Engineer: The binder covers a run of strands and a neighboring helix on a GNAT family N-acetyltransferase from Clostridium.

The target is EHFLEYYFTECEFFLKINKKNKLIGIFKGRTEFKNPNEVWIKYFLIDKEYRNYGLGSKVLNEILKYFSNDCGIFNFYTNIEDGQSNCIKFLLKNNFYILNSLNEFDIKNIVLKKRIIKT

The starting design, a minibinder, is MEIDLAEIVDEEDEELIEMLKNLKGDPSDEEIEKVLKEADKVFKEGEEKYKGITLADAFREARERLQ

The two are predicted to dock like this:
């Protein structure tokens, strides 16, 4: 394991999501500076009070637009445990697609990917 | 809806990281509240450190450090 090499190829980010000056969620992950650059989403959490009326999808879209428009990053990945069907359904609804499946310690993980096409 | 940028670098609160690792796929309202309270603390610290810095600027700076 090459800790120093890994440290120099990543930038971790931790975003707060506000509504009317109240913290309602977080978006946390890392950027891997590759060719092309990648974002790996670790945590996307919205307060249950604010998950109605498609707000989660709107927030996700705004974040991905910021990464693409302002940071030039168009490839987004996340690793989800297979048993989290609601999270998977949410990501599929938002145009992520399943890239592969992994088994680890009797827990199946899937990787989902979304590529944003610049308009 | 507004998205505020608070922290781009690996300077996370150890307590927040532990809380996030212990979350299940459908955390309770209490678990979410605890995470958001600790996250608010981290964001306040990052806000002071990264005042006036956009996410794009931080990524550009990090990329330059890797050359």
């Amino acid at each position: 394991e090459h800790f120093l090499e890994y440290y120099f190829t990543e930038c971790e980010f931790f975003l707060k999501i506000n509504k009317k000056n109240k913290l309602i969620g977080i978006f946390k992950g890392r950027t891997e500076f590759k060719n092309p650059n990648e974002v790996w989403i670790k945590y996307f959490l919205i307060d249950k009070e604010y998950r109605n009326y498609g707000l989660g999808s709107k927030v996700l879209n705004e974040i991905l637009k910021y990464f693409s428009n302002d940071c030039g990053i168009f490839n987004f990945y996340t690793n989800i445990e297979d048993g989290q069907s609601n999270c998977i359904k949410f990501l599929l609804k938002n145009n992520f697609y399943i890239l592969n499946s992994l088994n680890e310690f009797d827990i199946k993980n899937i990787v989902l990917k979304k590529r944003i096409i610049k308009t | 809806m507004e998205i505020d940028l608070a922290e781009i670098v690996d300077e996370e609160d150890e307590e927040l990281i532990e809380m996030l690792k212990n979350l299940k796929g459908d955390p309770s309202d209490e678990e979410i509240e605890k995470v958001l309270k600790e996250a608010d603390k981290v964001f306040k610290e990052g806000e002071e450190k990264y005042k006036g810095i956009t996410l794009a600027d931080a990524f550009r700076e990090a990329r330059e450090r890797l050359q």

Analyst: No binder here has been made or tested; structures and binding effects are all predictions.

Engineer: If I drop Glu7Phe, do I miss a better binder?

Analyst: Yes, it is predicted to bind better and becomes the working design. In the binder's strand, Glu7 only grazes target Phe14, whereas phenylalanine packs against target Cys11 and Phe13 in a shifted pose. The ring probably suits that nonpolar patch better than a charge.

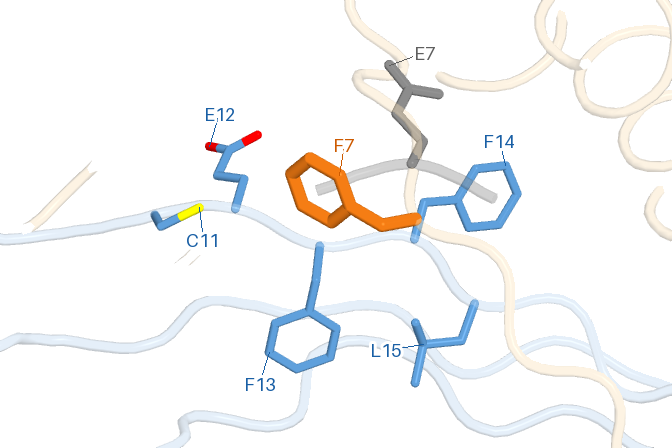
Glu7Phe near target Cys11, Phe13 and Phe14, with the old side chain gray, the new one orange and target residues blue. These views use one predicted model apiece and draw its polar contacts as dashes; some don't hold up in repeat predictions, and the text doesn't count them.

Engineer: How does Asp26Ala affect binding?

Analyst: Negligibly, by prediction, so the working design stays. The binder's loop loses its hydrogen bond and packing with target Asn86, which appear dispensable.

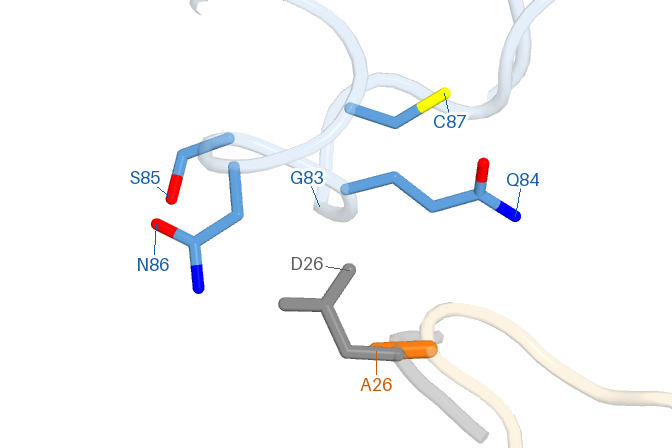
Asp26Ala near target Gln84 and Asn86.

Engineer: Is Glu33Arg + Ala58Ser worse than the working design?

Analyst: No, they are predicted to be comparable, and neither change is kept. Glu33, in the binder's second helix, pairs with target Lys48 but sits near the like-charged target Asp47. Arginine gives up both, perhaps an even trade. Ser58, in the third helix, merely brushes target Cys11.

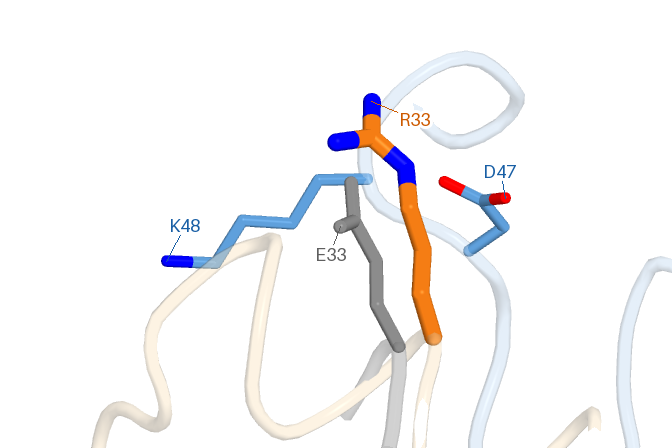
Glu33Arg near target Asp47 and Lys48.

Engineer: Is Val35Lys an improvement?

Analyst: No, it is a large predicted step backward. Val35, in the binder's second helix, rests against target Leu45. With lysine, no reliable pose emerges, plausibly because a charge is costly at a hydrophobic contact.

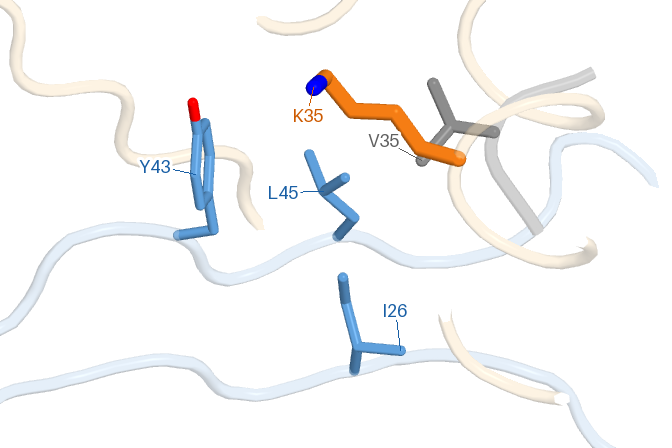
Val35Lys near target Ile26, Tyr43 and Leu45.

Engineer: Does Phe59Arg let the binder engage more strongly?

Analyst: No, modelled binding weakens. Phe59, in the binder's third helix, fills a pocket of target Cys11, Phe13, Thr31, Phe33, Phe67, Cys71 and Ile73. Arginine trades that for a hydrogen bond to target Tyr66, apparently poor compensation.

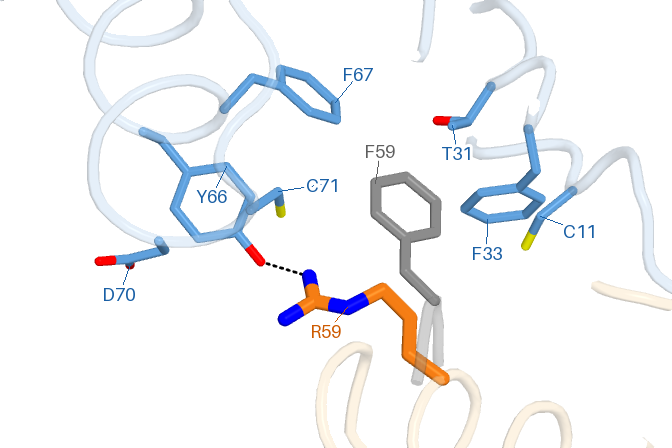
Phe59Arg near target Phe33, Tyr66, Phe67 and Cys71.

Engineer: Is Asp4Asn + Val9Leu + Leu66Ala likely to hurt?

Analyst: No, it is predicted to help greatly and becomes the working design. In the binder's strand, Asp4 packs on target Asn18, while Asn4 makes a backbone hydrogen bond with it. Leu9 reaches target Cys11 and Phe13, where valine has no lasting contact. In the third helix, Ala66 retains target Phe8 but loses Thr9 and Phe33. A better-seated strand may explain the gain, though no change is isolated.

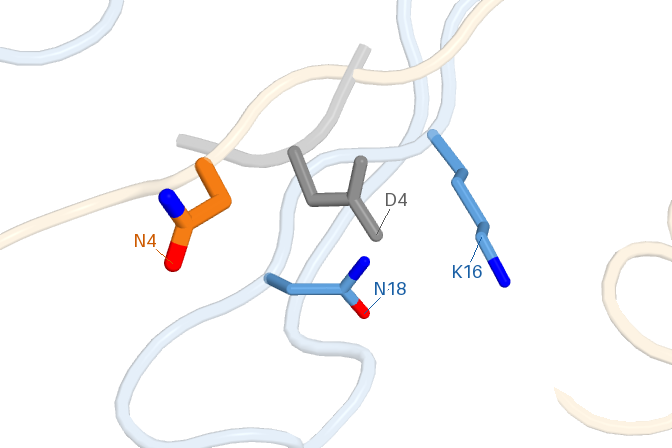
Asp4Asn near target Lys16 and Asn18.

Engineer: Would skipping Lys24Arg mean missing a better binder?

Analyst: No, predicted binding is about the same, so the working design stands. Neither side chain at this binder loop position holds on to the target.

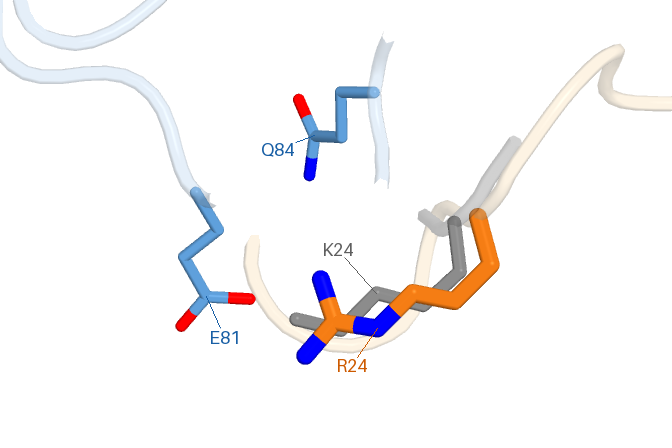
Lys24Arg near target Glu81 and Gln84.

Engineer: What is the impact of Phe59Lys?

Analyst: Strongly negative, by prediction. Lysine abandons the phenylalanine's pocket and only skims target Tyr66 and Asp70. The pose shifts, and binder Leu9 loses its packing. As with arginine, a charged chain seems unable to replace the ring.

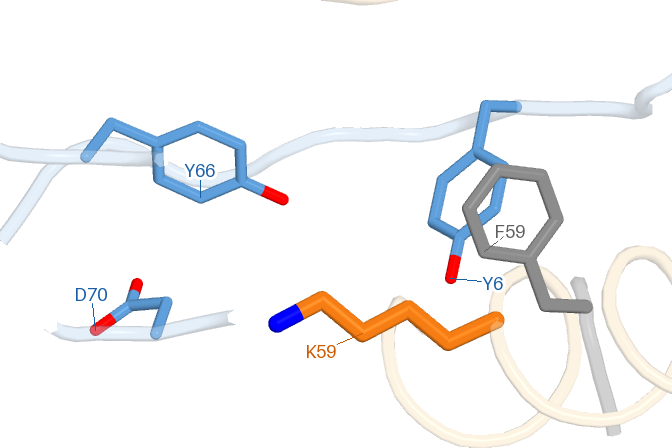
Phe59Lys near target Tyr66 and Asp70, with the old binder laid onto the new pose.

Engineer: Does Phe7Met bind worse than the working design?

Analyst: Yes, it is predicted to. Binder Phe7 now lies against target Leu15, as does methionine, but binder Leu9 loses target Cys11 and Phe13. The rigid ring may help position the strand.

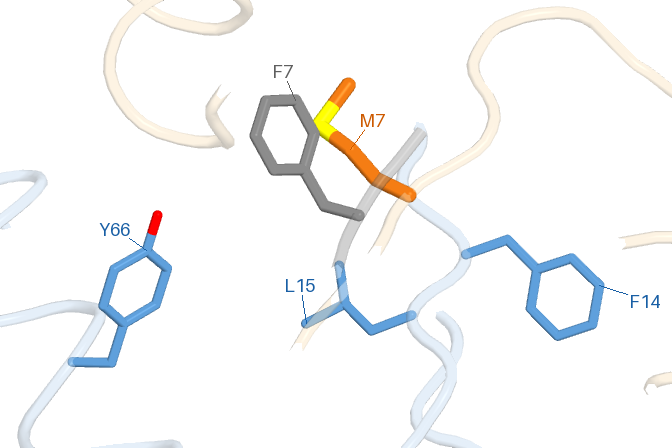
Phe7Met near target Phe14, Leu15 and Tyr66.

Engineer: Does Asn4Thr + Leu9Val + Leu55Phe improve on the working design?

Analyst: No, predicted binding falls sharply. In the binder's strand, Thr4 lacks the backbone bond to target Asn18, and Val9 lets go of target Cys11 and Phe13. In the third helix, Phe55 keeps leucine's contacts with target Tyr66, Phe67 and Cys71 and adds Phe13. A loosened strand is a plausible cause, but the larger ring could contribute.

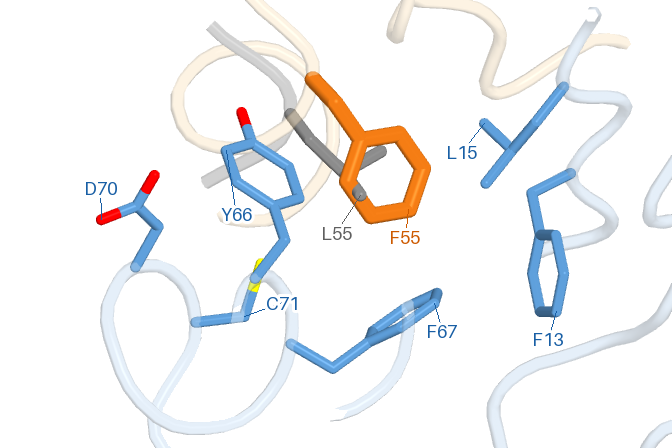
Leu55Phe near target Phe13, Tyr66, Phe67 and Cys71.

Engineer: Does Ile8Leu strengthen the binder's hold?

Analyst: No, the modelled hold is similar, and Ile8 stays. Both residues pack on target Phe14 and bond to its backbone, so this strand position seems to accept either shape.

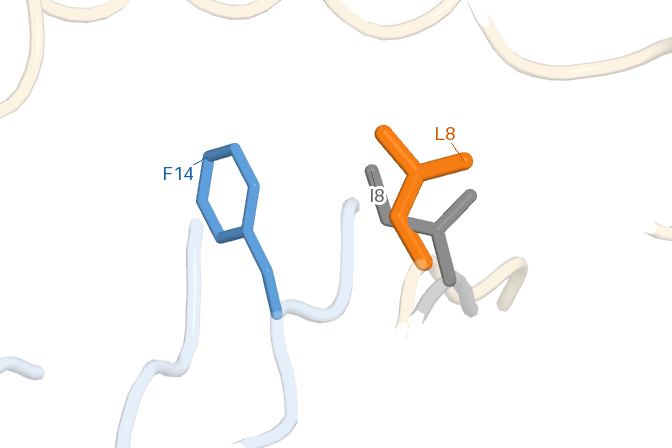
Ile8Leu beside target Phe14.

Engineer: Could Ile17Lys + Leu20Asn + Phe43Leu harm the interaction?

Analyst: Yes, the predicted harm is large, with no dependable pose. In the working design's first helix, Ile17 lightly touches target Lys28 and Tyr43, and Leu20 packs on both and on target Ile26. In its second helix, Phe43 covers target Phe14, Leu15 and Lys16. Lost packing or repulsion from target Lys28 could matter, but the changes cannot be separated.

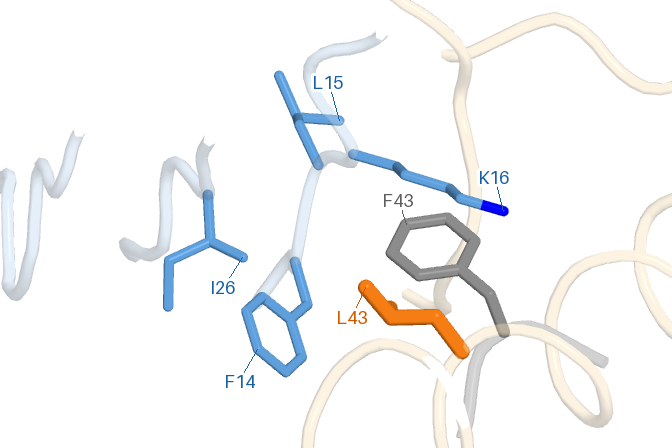
Phe43Leu near target Phe14, Leu15, Lys16 and Ile26.

Engineer: If I leave out Leu5Ile + Leu16Arg, do I lose a better binder?

Analyst: No, its predicted binding is far weaker. In the binder's strand, Ile5 keeps target Ile63 and Tyr66 but exchanges Ile17 for Leu15. In the first helix, Arg16 loses leucine's packing on target Phe14. That loss looks costly, though either change could be responsible.

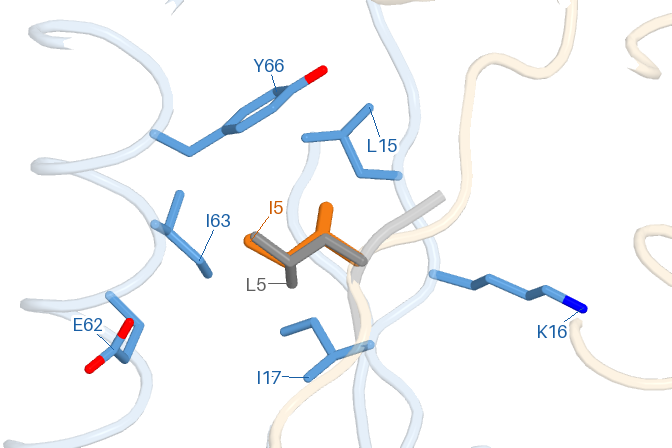
Leu5Ile near target Leu15, Ile17, Ile63 and Tyr66.

Engineer: How would you describe the effect of Ile3His?

Analyst: Negative, the prediction says. Just before the binder's strand, histidine retains isoleucine's contact with target Val59 and adds target Ile17, while binder Ile8 loses its packing on target Phe14. A polar ring may fit poorly among these aliphatic residues.

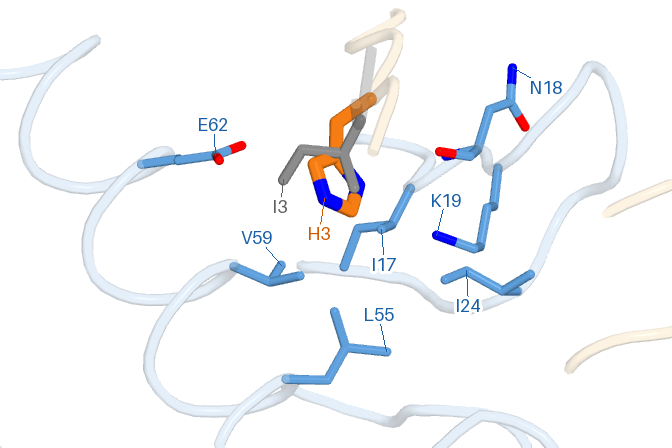
Ile3His near target Ile17, Leu55 and Val59.

Engineer: Is Ile17Glu + Phe43His a worse binder than the working design?

Analyst: No, it is predicted to be better and becomes the working design. Where binder Ile17 makes only glancing contact, glutamate forms a salt bridge with target Lys42 and packs on and hydrogen-bonds to target Tyr43. Binder His43 loses target Leu15 but still packs on target Phe14 and Lys16, adding a hydrogen bond to the Phe14 backbone. Both find polar partners, so either may account for the gain.

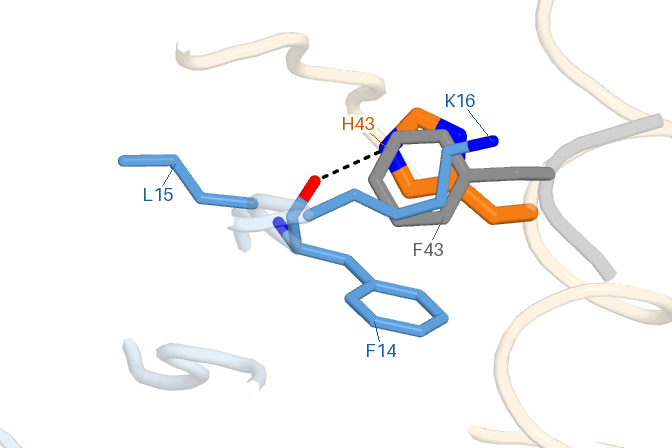
Phe43His near target Phe14, Leu15 and Lys16.

Engineer: Is Glu12Arg + Ala39Ile + Leu55Lys a step forward?

Analyst: No, it is a large predicted setback. Binder Arg12 ends a like-charge encounter between its loop and target Glu12 but finds no partner. Ile39, in the second helix, adds target Leu23 to alanine's contacts. Binder Lys55 keeps target Tyr66 but loses Phe67, Cys71 and a backbone bond to Asp70, and the pose shifts. Charge at that hydrophobic site is a likely suspect, though not isolated.

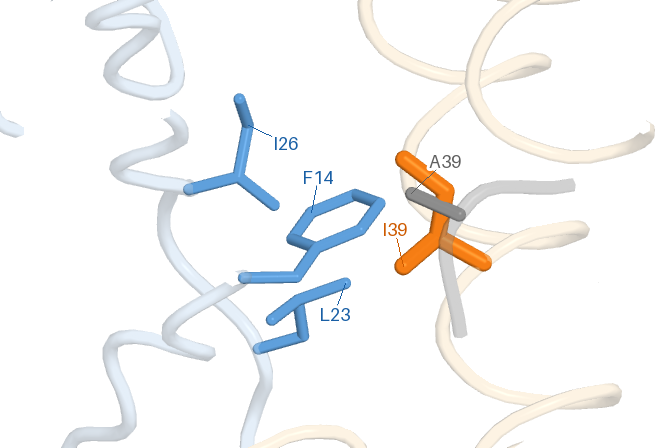
Ala39Ile near target Phe14, Leu23 and Ile26.

Engineer: Does Leu9Tyr give a stronger grip?

Analyst: No, the modelled grip is much weaker. Tyrosine leaves target Cys11 and Phe13 for target Glu12, Phe14 and Lys28. The backbone bond to target Asn18 passes from binder Asn4 to Glu2, suggesting that the strand slips out of register.

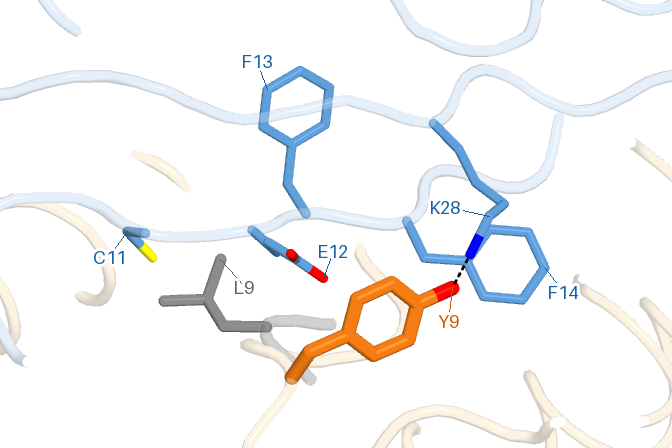
Leu9Tyr near target Cys11, Phe13, Phe14 and Lys28.

Engineer: Is Lys21Val + Phe59Ile likely to damage binding?

Analyst: Yes, severely, by prediction. At position 21 in the binder's first helix, both residues just graze target Tyr43. Binder Ile59 keeps target Thr31, Phe33 and Phe67 but misses Cys11, Phe13, Cys71 and Ile73. An underfilled pocket is the likelier cause, though the valine may contribute.

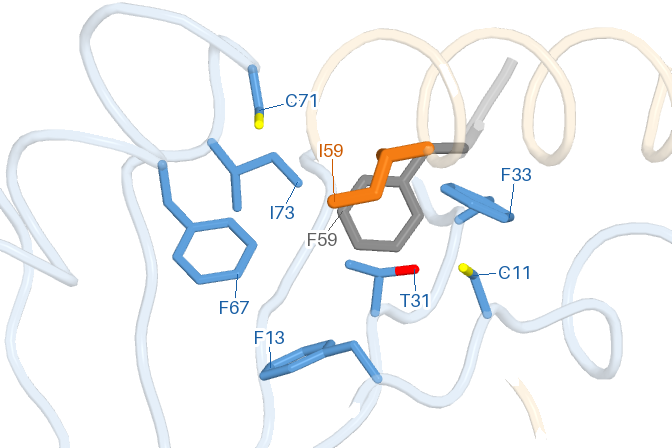
Phe59Ile near target Cys11, Phe13, Phe33 and Phe67.

Engineer: Which design is best overall?

Analyst: The one carrying Asp4Asn + Glu7Phe + Val9Leu + Ile17Glu + Phe43His + Leu66Ala. It is predicted to bind far better than the start, with a confidently modelled interface.

Its sequence is MEINLAFILDEEDEELEEMLKNLKGDPSDEEIEKVLKEADKVHKEGEEKYKGITLADAFREARERAQ

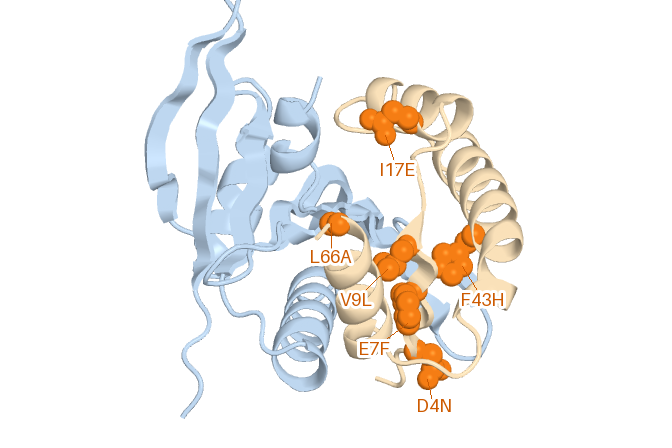
The final complex, with the target pale blue, the binder pale orange and side chains that differ from the start as orange spheres.

Engineer: What does this target want from a binder?

Analyst: The predictions favor a strand whose positions 4, 6, 8 and 10 pair with the target backbone from Asn18 to Glu12. Along it, they favor Phe7 against target Leu15 and Leu9 against target Cys11 and Phe13, where valine seems too short and tyrosine too bulky. Aliphatic Ile3 just before the strand is preferred over histidine.

On the binder's helices, they favor a large aromatic at 59 for the pocket around target Phe33 and Phe67, and a nonpolar residue at 35 against target Leu45. Leucines at 16, 20 and 55 look worth keeping, though that evidence comes from combined changes. Glu17 and His43 are favored as a pair, with polar partners in target Lys42, Tyr43 and the Phe14 backbone. Binder loop positions 24 and 26 appear tolerant. The predictions argue against positive charges at 35 or 59, and against changes that displace the strand.